# Tuning a nanobody against a U2 snRNP auxiliary factor

The target is the Betaproteobacteria protein annotated as U2 snRNP auxiliary factor, large subunit, splicing factor.

Target sequence: MATIFISSLPFRADEAFIRNLFSPFGRVVSVDLHADWVNPTHEPYAYVDLETSDPKLAVDALDGQKFGQNHIRVHKRVILPTSPVKAV

Starting nanobody, numbered sequentially along the chain: EVQLVESGGRLVRTGGSLRLSCAASGFTSSNTIMGWFRQAPGKEREVVAAILVSTGKAWHADFVKGRFTISRDNAKNTVYLQMNSLKPEDTAVYYCAALEFTDSPEVYTYWGQGTQVTVSS

Predicted starting complex, target first:
């Protein structure tokens, strides 16, 4: 499971657009889309939870792809450093 | 109408090599990412490699780096997966897929029928 941040989405991008975009790379578990479709200066963004074997490949292949005048930005959400788990 | 047709899957021995082909037709945009994906029985589909058709820039999953190479032939609208040093765990149905980006806020996803690769001990 990886959380991916996507921004600079085209105006009126919806959850279906995001699911189609990521679906070849894995199973889309959730989409948290932030959009304001009454304000055309707002660029939608989303957090995507993706079950994938290679989240870096998905990010690198999609980042910078062009839709009209928009170049979407995709990157893996920064995860806080994990502490080692010591089993007893 | 977009069509993706895979070919080249067969039985090979461990350590062997195989080349898969995906012939593409019907795209109206050169802004397309094509890729290879695989699914073994009882496992989830996983991405293997992808290529941006317009530039030939390629990406490979970490588990295949050094063994598999994605490539394209612009003249034939065909994408290849060269598989070397095959292992039994590479046994799967391999699918070709494509993302066609448009100037509208739409993206289209296409899948081929799959080709079986079997790697014997």
């Amino acid at each position: 499971m990886a959380t991916i941040f996507i921004s600079s989405l085209p105006f009126r991008a919806d959850e279906a657009f995001i699911r189609n975009l990521f679906s070849p790379f894995g199973r889309v578990v959730s989409v948290d889309l932030h959009a304001d479709w009454v304000n055309p200066t707002h660029e939608p963004y989303a957090y995507v939870d993706l079950e994938t074997s290679d989240p870096k490949l998905a990010v690198d292949a999609l980042d910078g792809q062009k839709f009209g005048q928009n170049h979407i930005r995709v990157h893996k959400r920064v995860i806080l450093p994990t502490s080692p788990v010591k089993a007893v | 109408e977009v069509q993706l047709v895979e070919s080249g899957g067969r039985l090979v021995r461990t350590g062997g090599s195989l080349r898969l082909s995906c012939a593409a037709s019907g795209f109206t945009s050169s802004n397309t990412i094509m890729g290879w994906f695989r699914q073994a029985p009882g496992k989830e589909r996983e991405v293997v490699a992808a290529i941006l058709v317009s530039t030939g820039k390629a990406w490979h999953a970490d588990f295949v780096k050094g063994r598999f190479t994605i490539s394209r032939d612009n003249a034939k609208n065909t994408v290849y997966l060269q598989m070397n040093s095959l292992k039994p765990e590479d046994t799967a149905v391999y699918y070709c897929a494509a993302l066609e980006f448009t100037d509208s806020p739409e993206v289209y996803t296409y899948w081929g029928q799959g080709t079986q690769v079997t790697v014997s001990s």

All structures here, and all verdicts on whether binding rises, falls or holds, are computed rather than measured.

## 1. Thr109Leu

Problem: What does the binder change Thr109Leu do to the strength of the complex?

Solution: It is predicted to strengthen it, and becomes the baseline. In CDR3, threonine hydrogen-bonds to the backbone of target Asn20 and rests against target Pro24. Leucine gives up the bond but keeps the proline contact, suggesting that nonpolar packing is worth more here.

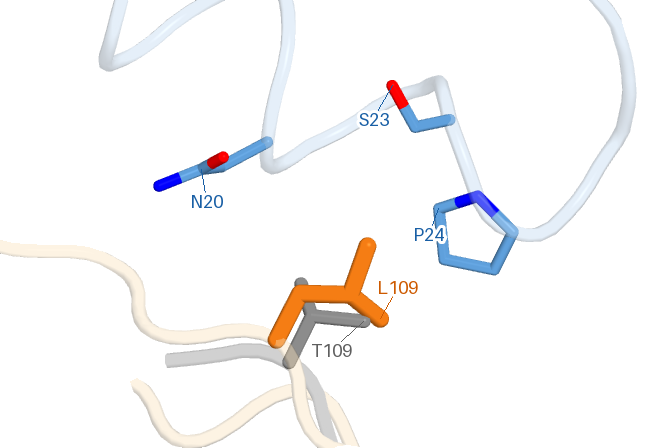
Thr109Leu beside target Asn20, Ser23 and Pro24, with the old side chain gray, the new one orange and target residues blue. These views use one predicted model apiece and draw its polar contacts as dashes; the text goes by what most predictions agree on, which may be fewer bonds.

## 2. Ile33Val/Tyr108Asp

Problem: What does Ile33Val/Tyr108Asp do to affinity?

Solution: It raises predicted affinity, and both changes carry forward. The binder shifts: CDR1 residue 33 leaves target Gln65 to graze Pro24 and Phe25, while binder Asn31 moves its hydrogen bond from the target's Lys66 backbone to Gln65. Binder residue 108 makes no lasting contact either way, and neither change can be credited alone.

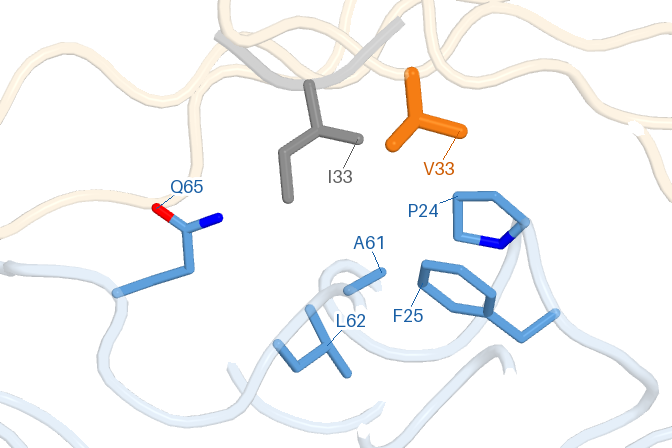
Ile33Val with target Pro24, Phe25 and Gln65.

## 3. Lys57Val/Leu99Glu/Asp103Trp/Val107Leu

Problem: Does Lys57Val/Leu99Glu/Asp103Trp/Val107Leu bind more poorly than the baseline, or more strongly?

Solution: Far more poorly, by prediction, with no reliable binding geometry. Binder Leu99 normally sits against target Leu21 and Pro24, where a charge is plausibly costly, though the other changes also replace contacting residues.

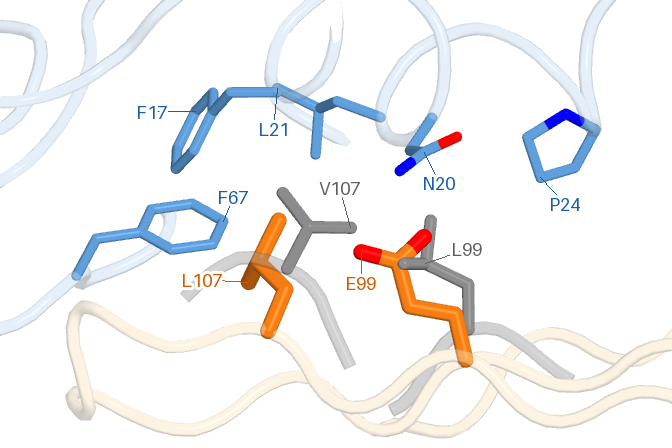
Leu99Glu and Val107Leu, overlaid on the baseline pose, with target Phe17, Leu21 and Pro24.

## 4. Ser104Ile

Problem: What happens to affinity when Ser104Ile is introduced?

Solution: Predicted affinity falls sharply. The CDR3 serine skims target Lys66, Phe67 and Gly68, whereas isoleucine only brushes Phe67 and the binder moves. A bulky, branched side chain may not suit this stretch of loop.

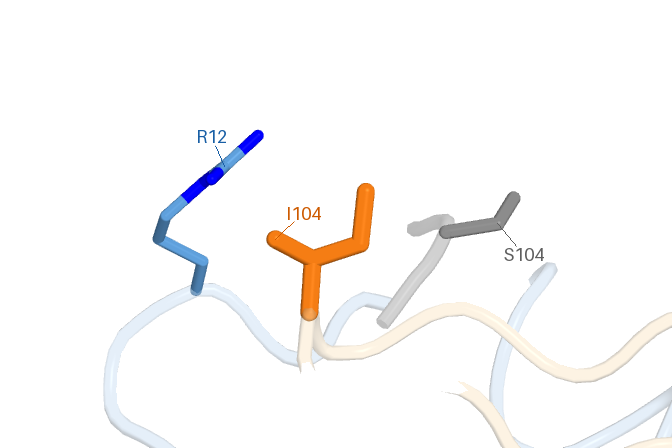
Ser104Ile near target Arg12, with the old binder overlaid on the new pose.

## 5. Val107Pro/Leu109Ser

Problem: With Val107Pro/Leu109Ser, is binding tightened or loosened?

Solution: Greatly loosened in the prediction, which finds no dependable pose. In the baseline, Val107 covers target Phe17, Asn20 and Leu21, and binder Leu109 now leans on that same asparagine. Proline may distort CDR3, while serine removes nonpolar surface.

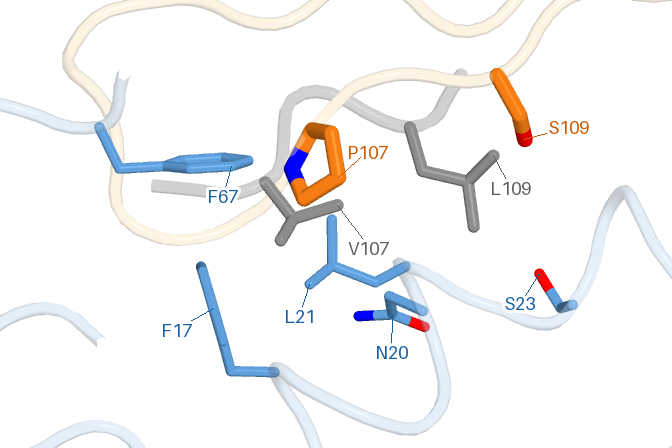
Val107Pro/Leu109Ser with target Phe17, Asn20 and Leu21.

## 6. Val33Ile/Asp103Gly/Glu106Ser/Leu109Asp

Problem: If we swap in Val33Ile/Asp103Gly/Glu106Ser/Leu109Asp, does the binder hold on any differently?

Solution: Yes, its predicted hold is far weaker, and its placement uncertain. Binder Val33 and Glu106 make only glancing contacts, so likelier causes are removing the Asp103 side chain from target Lys66 and putting a charge at binder position 109.

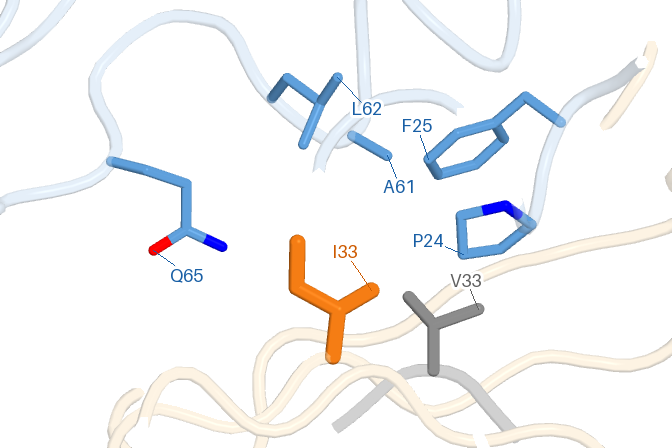
Val33Ile with target Pro24, Phe25 and Ala61.

## 7. Asp103Leu

Problem: How does Asp103Leu affect the strength of the complex?

Solution: It greatly weakens the modelled complex. This CDR3 residue keeps its backbone hydrogen bond with target Gly68 but loses contact with Lys66. Aspartate's negative charge probably complements that lysine, which leucine cannot do.

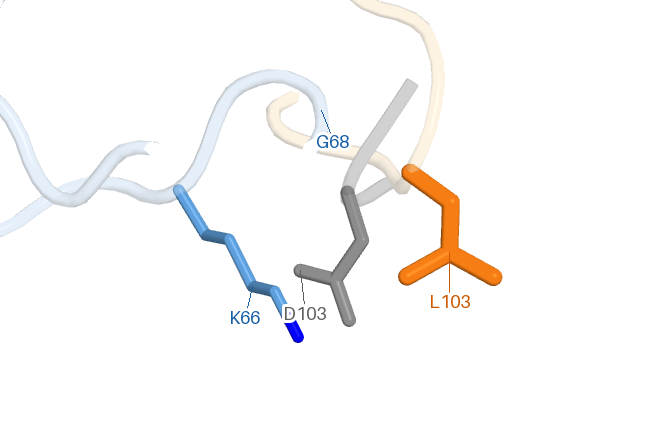
Asp103Leu with target Lys66 and Gly68.

## 8. Thr32Val/Val53Thr/Ser54Lys/Ala58Ser

Problem: What does Thr32Val/Val53Thr/Ser54Lys/Ala58Ser do to affinity for the target?

Solution: It raises computed affinity and becomes the baseline. Of these CDR1 and CDR2 residues, only Ser58 reaches the target, just brushing its Leu57. The benefit may be indirect: binder Val33 now meets target Phe25, binder Leu52 meets target Leu57, and binder Trp59 exchanges a hydrogen bond to the target's Pro24 backbone for one to Thr52. No single change is isolated.

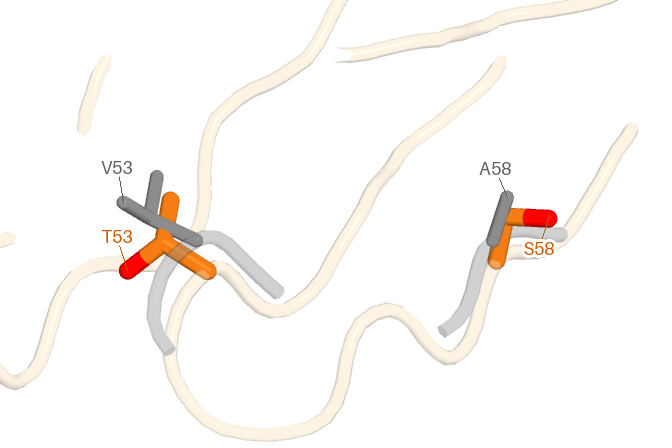
Ala58Ser and Val53Thr, with no target residue near enough to draw.

## 9. Asp103Phe/Pro105Tyr

Problem: A colleague wonders whether Asp103Phe/Pro105Tyr binds worse or better than the baseline. What should we answer?

Solution: Much worse, according to the prediction. Binder Phe103 still meets target Lys66 and Gly68, and binder Tyr105 adds target Pro10 and Phe67, although binder Leu52 leaves target Leu57. These contacts hardly explain the drop; losing aspartate's charge may again matter.

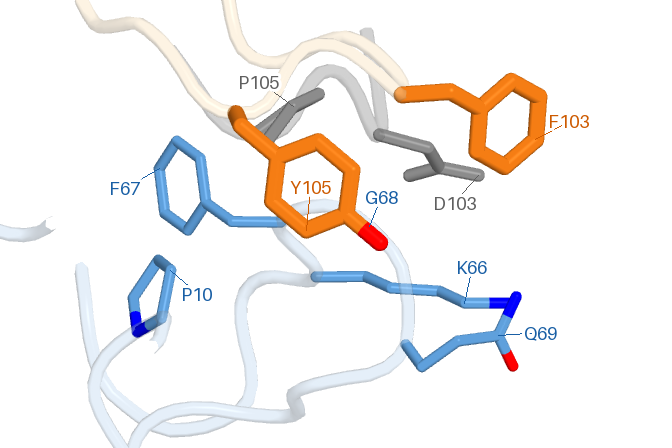
Asp103Phe/Pro105Tyr with target Pro10, Lys66, Phe67 and Gly68.

## 10. Asn31Gln/Leu52Met

Problem: What happens to affinity with Asn31Gln/Leu52Met?

Solution: Predicted affinity holds steady, and the baseline stays. In CDR2, methionine covers target Leu57 and Ala61 just as leucine does. In CDR1, glutamine loses the hydrogen bond to target Gln65, so that bond may be dispensable, unless methionine compensates.

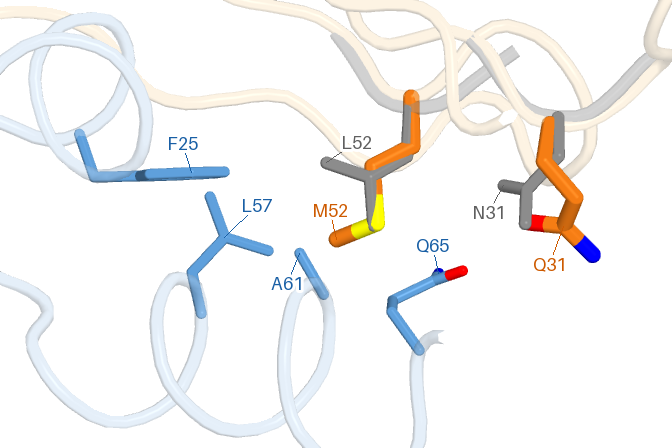
Asn31Gln/Leu52Met with target Leu57, Ala61 and Gln65.

## 11. Val33Ile

Problem: Does Val33Ile tighten or loosen binding?

Solution: Seemingly neither, in the prediction, so valine stays. Both side chains lie against target Pro24 and Phe25. The extra carbon appears tolerated, although binder Leu52 loses touch with target Leu57.

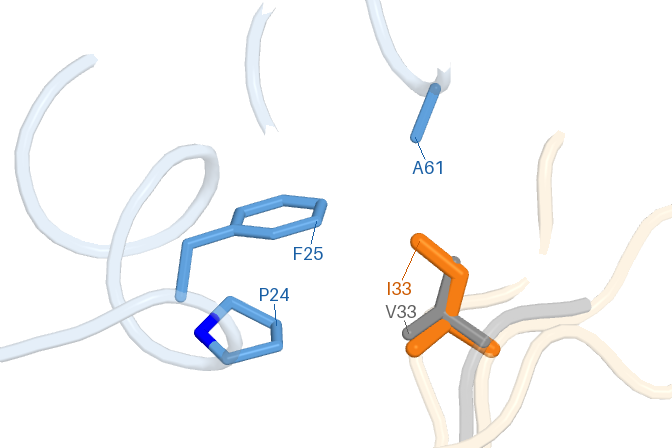
Val33Ile beside target Pro24, Phe25 and Ala61.

## 12. Leu99Asn/Phe101Val/Ser104Asp/Pro105Ser

Problem: With Leu99Asn/Phe101Val/Ser104Asp/Pro105Ser swapped in, does the binder grip any differently?

Solution: Yes, its predicted grip is much weaker, with no convincing pose. In the baseline, Leu99 covers target Leu21 and Pro24, while binder Phe101 covers target Leu62, Gln65 and Phe67. Smaller or polar replacements probably strip away this packing, and changing binder Ser104 and Pro105 may unsettle their contacts with target Gly68.

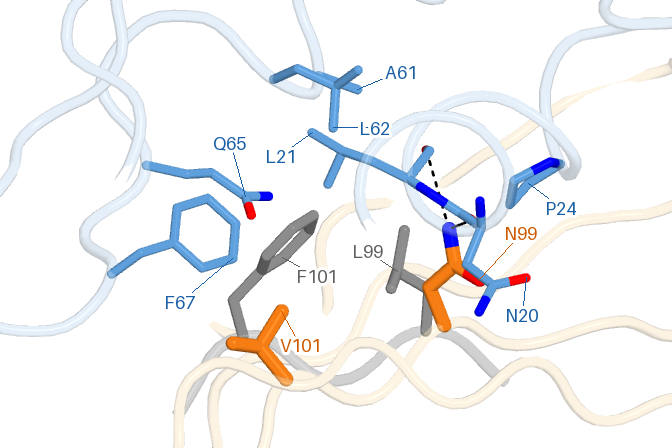
Leu99Asn and Phe101Val with target Leu21, Pro24, Leu62 and Phe67.

## 13. Phe101Asn/Glu106Leu

Problem: What does Phe101Asn/Glu106Leu do to the strength of the complex?

Solution: It is predicted to weaken it severely, leaving no trustworthy arrangement. Binder Glu106 only skims target Phe17 and Phe67, so suspicion falls on Phe101Asn: a small amide is a poor substitute for a ring against target Leu62 and Phe67.

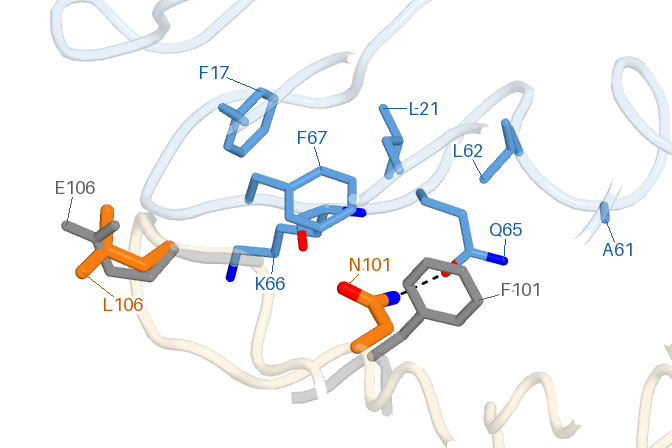
Phe101Asn/Glu106Leu with target Phe17, Leu62, Gln65 and Phe67.

## 14. Ala50Phe/Phe101Ser/Asp103Glu/Val107Tyr

Problem: How does Ala50Phe/Phe101Ser/Asp103Glu/Val107Tyr affect affinity?

Solution: It lowers predicted affinity steeply, and the binder cannot be placed reliably. Binder Ala50 already touches target Pro24, and binder Val107 touches target Phe17, Asn20 and Leu21, so large rings may crowd both sites. Losing the binder's Phe101 ring or lengthening its Asp103 could also contribute.

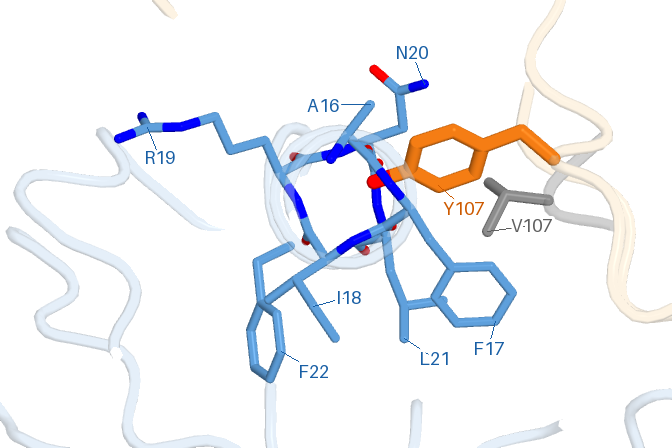
Val107Tyr, overlaid on the baseline pose, with target Phe17, Asn20 and Leu21.

## 15. Lys54Ser/Ser58Ala/Asp108Tyr/Leu109Thr

Problem: Would you expect Lys54Ser/Ser58Ala/Asp108Tyr/Leu109Thr to bind more weakly or more strongly than the baseline?

Solution: Predicted binding is far weaker. All four changes restore starting residues. Binder Thr109 again hydrogen-bonds to the target's Asn20 backbone, the pose moves, and binder Val33 leaves target Phe25. Losing leucine fits the first variant's lesson, but the other reversals may matter despite making little or no contact.

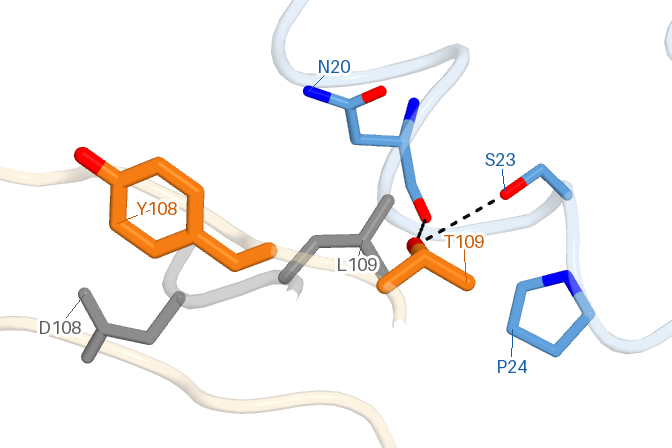
Leu109Thr and Asp108Tyr with target Asn20, Ser23 and Pro24.

## 16. Leu52Arg/Phe101Ile

Problem: What happens to affinity when Leu52Arg/Phe101Ile is introduced?

Solution: Computed affinity drops sharply. Arginine gives up leucine's packing against target Leu57 and Ala61, while isoleucine leaves target Leu62 and Phe67, merely grazing Gln65 and Lys66 as the binder shifts. Both a charge on a nonpolar patch and a missing ring are plausible causes.

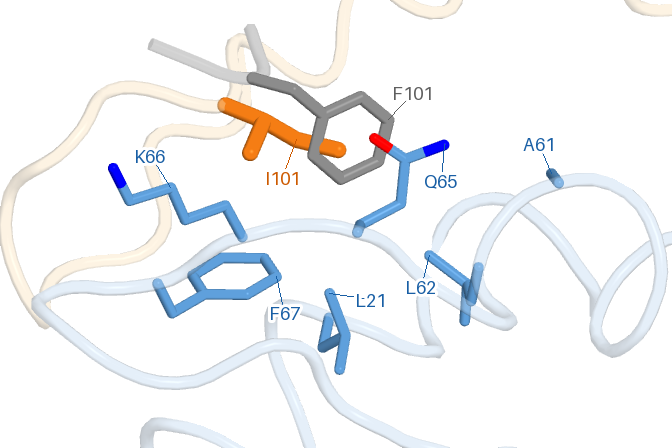
Phe101Ile with target Leu62, Gln65, Lys66 and Phe67.

## 17. Leu109Ser

Problem: With Leu109Ser, is binding tightened or loosened?

Solution: Greatly loosened, by the look of the prediction. Serine replaces leucine's packing against target Asn20 with a hydrogen bond. As with threonine, a polar bond here seems a poor trade for a larger nonpolar side chain.

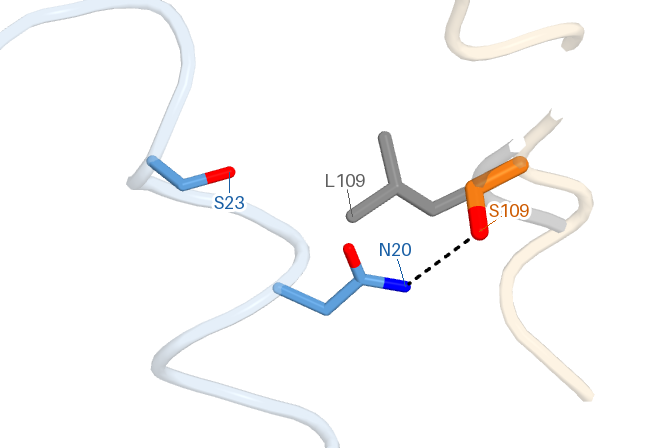
Leu109Ser with target Asn20 and Ser23.

## 18. Val33Thr/Trp59Tyr/Pro105Gly/Val107Gly

Problem: If we swap in Val33Thr/Trp59Tyr/Pro105Gly/Val107Gly, does the binder hold on any differently?

Solution: Yes, its predicted hold is far poorer, with no credible pose. In the baseline, Trp59 of CDR2 spans target Phe25, Gly26, Thr52, Asp54 and Leu57 and hydrogen-bonds to Thr52 and Ser53. Tyrosine may cover less, while threonine adds polarity and the glycines probably slacken CDR3. These effects cannot be separated.

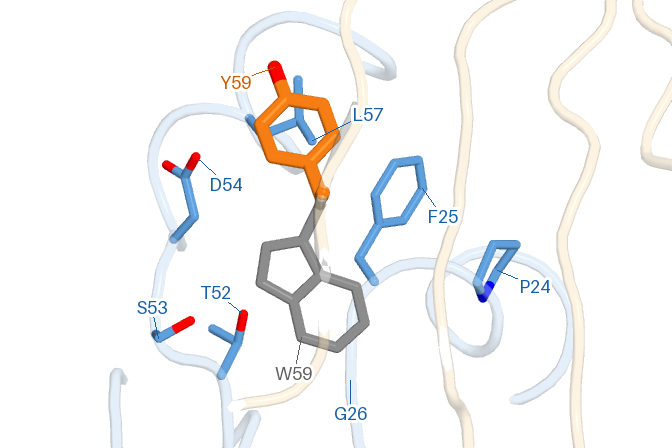
Trp59Tyr, overlaid on the baseline pose, with target Phe25, Thr52, Ser53 and Leu57.

## What this target wants

The best design is variant 8, predicted to bind far better than the start. It carries Thr32Val/Ile33Val/Val53Thr/Ser54Lys/Ala58Ser/Tyr108Asp/Thr109Leu.

Final sequence: EVQLVESGGRLVRTGGSLRLSCAASGFTSSNVVMGWFRQAPGKEREVVAAILTKTGKSWHADFVKGRFTISRDNAKNTVYLQMNSLKPEDTAVYYCAALEFTDSPEVDLYWGQGTQVTVSS

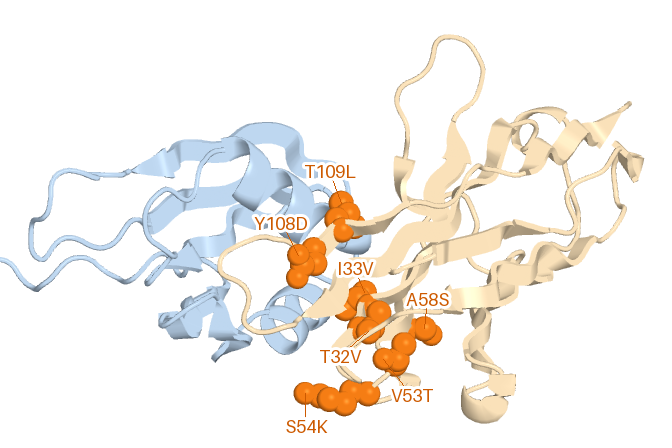
The final complex, with the target pale blue, the binder pale orange and side chains that differ from the start as orange spheres.

The predictions favor nonpolar side chains against the target's helical residues Phe17, Asn20, Leu21, Pro24 and Phe25, supplied by binder Val33, Ala50, Leu99, Val107 and Leu109. Position 33 accepts valine or isoleucine, and at 109 leucine beats both threonine and serine.

They also favor keeping the binder's broad Trp59, its aromatic Phe101 against target Leu62 and Phe67, and leucine or methionine at binder position 52. Beside target Lys66 and Gly68, they prefer the binder's acidic Asp103 and small Ser104, whose backbones both bond to that glycine.

The clearest things to avoid are bulky hydrophobic residues at binder positions 103 and 104, and small polar ones at 109. Polar replacements at 99, shrinking 101 and reshaping 107 also look unfavorable, though that evidence comes only from combined changes.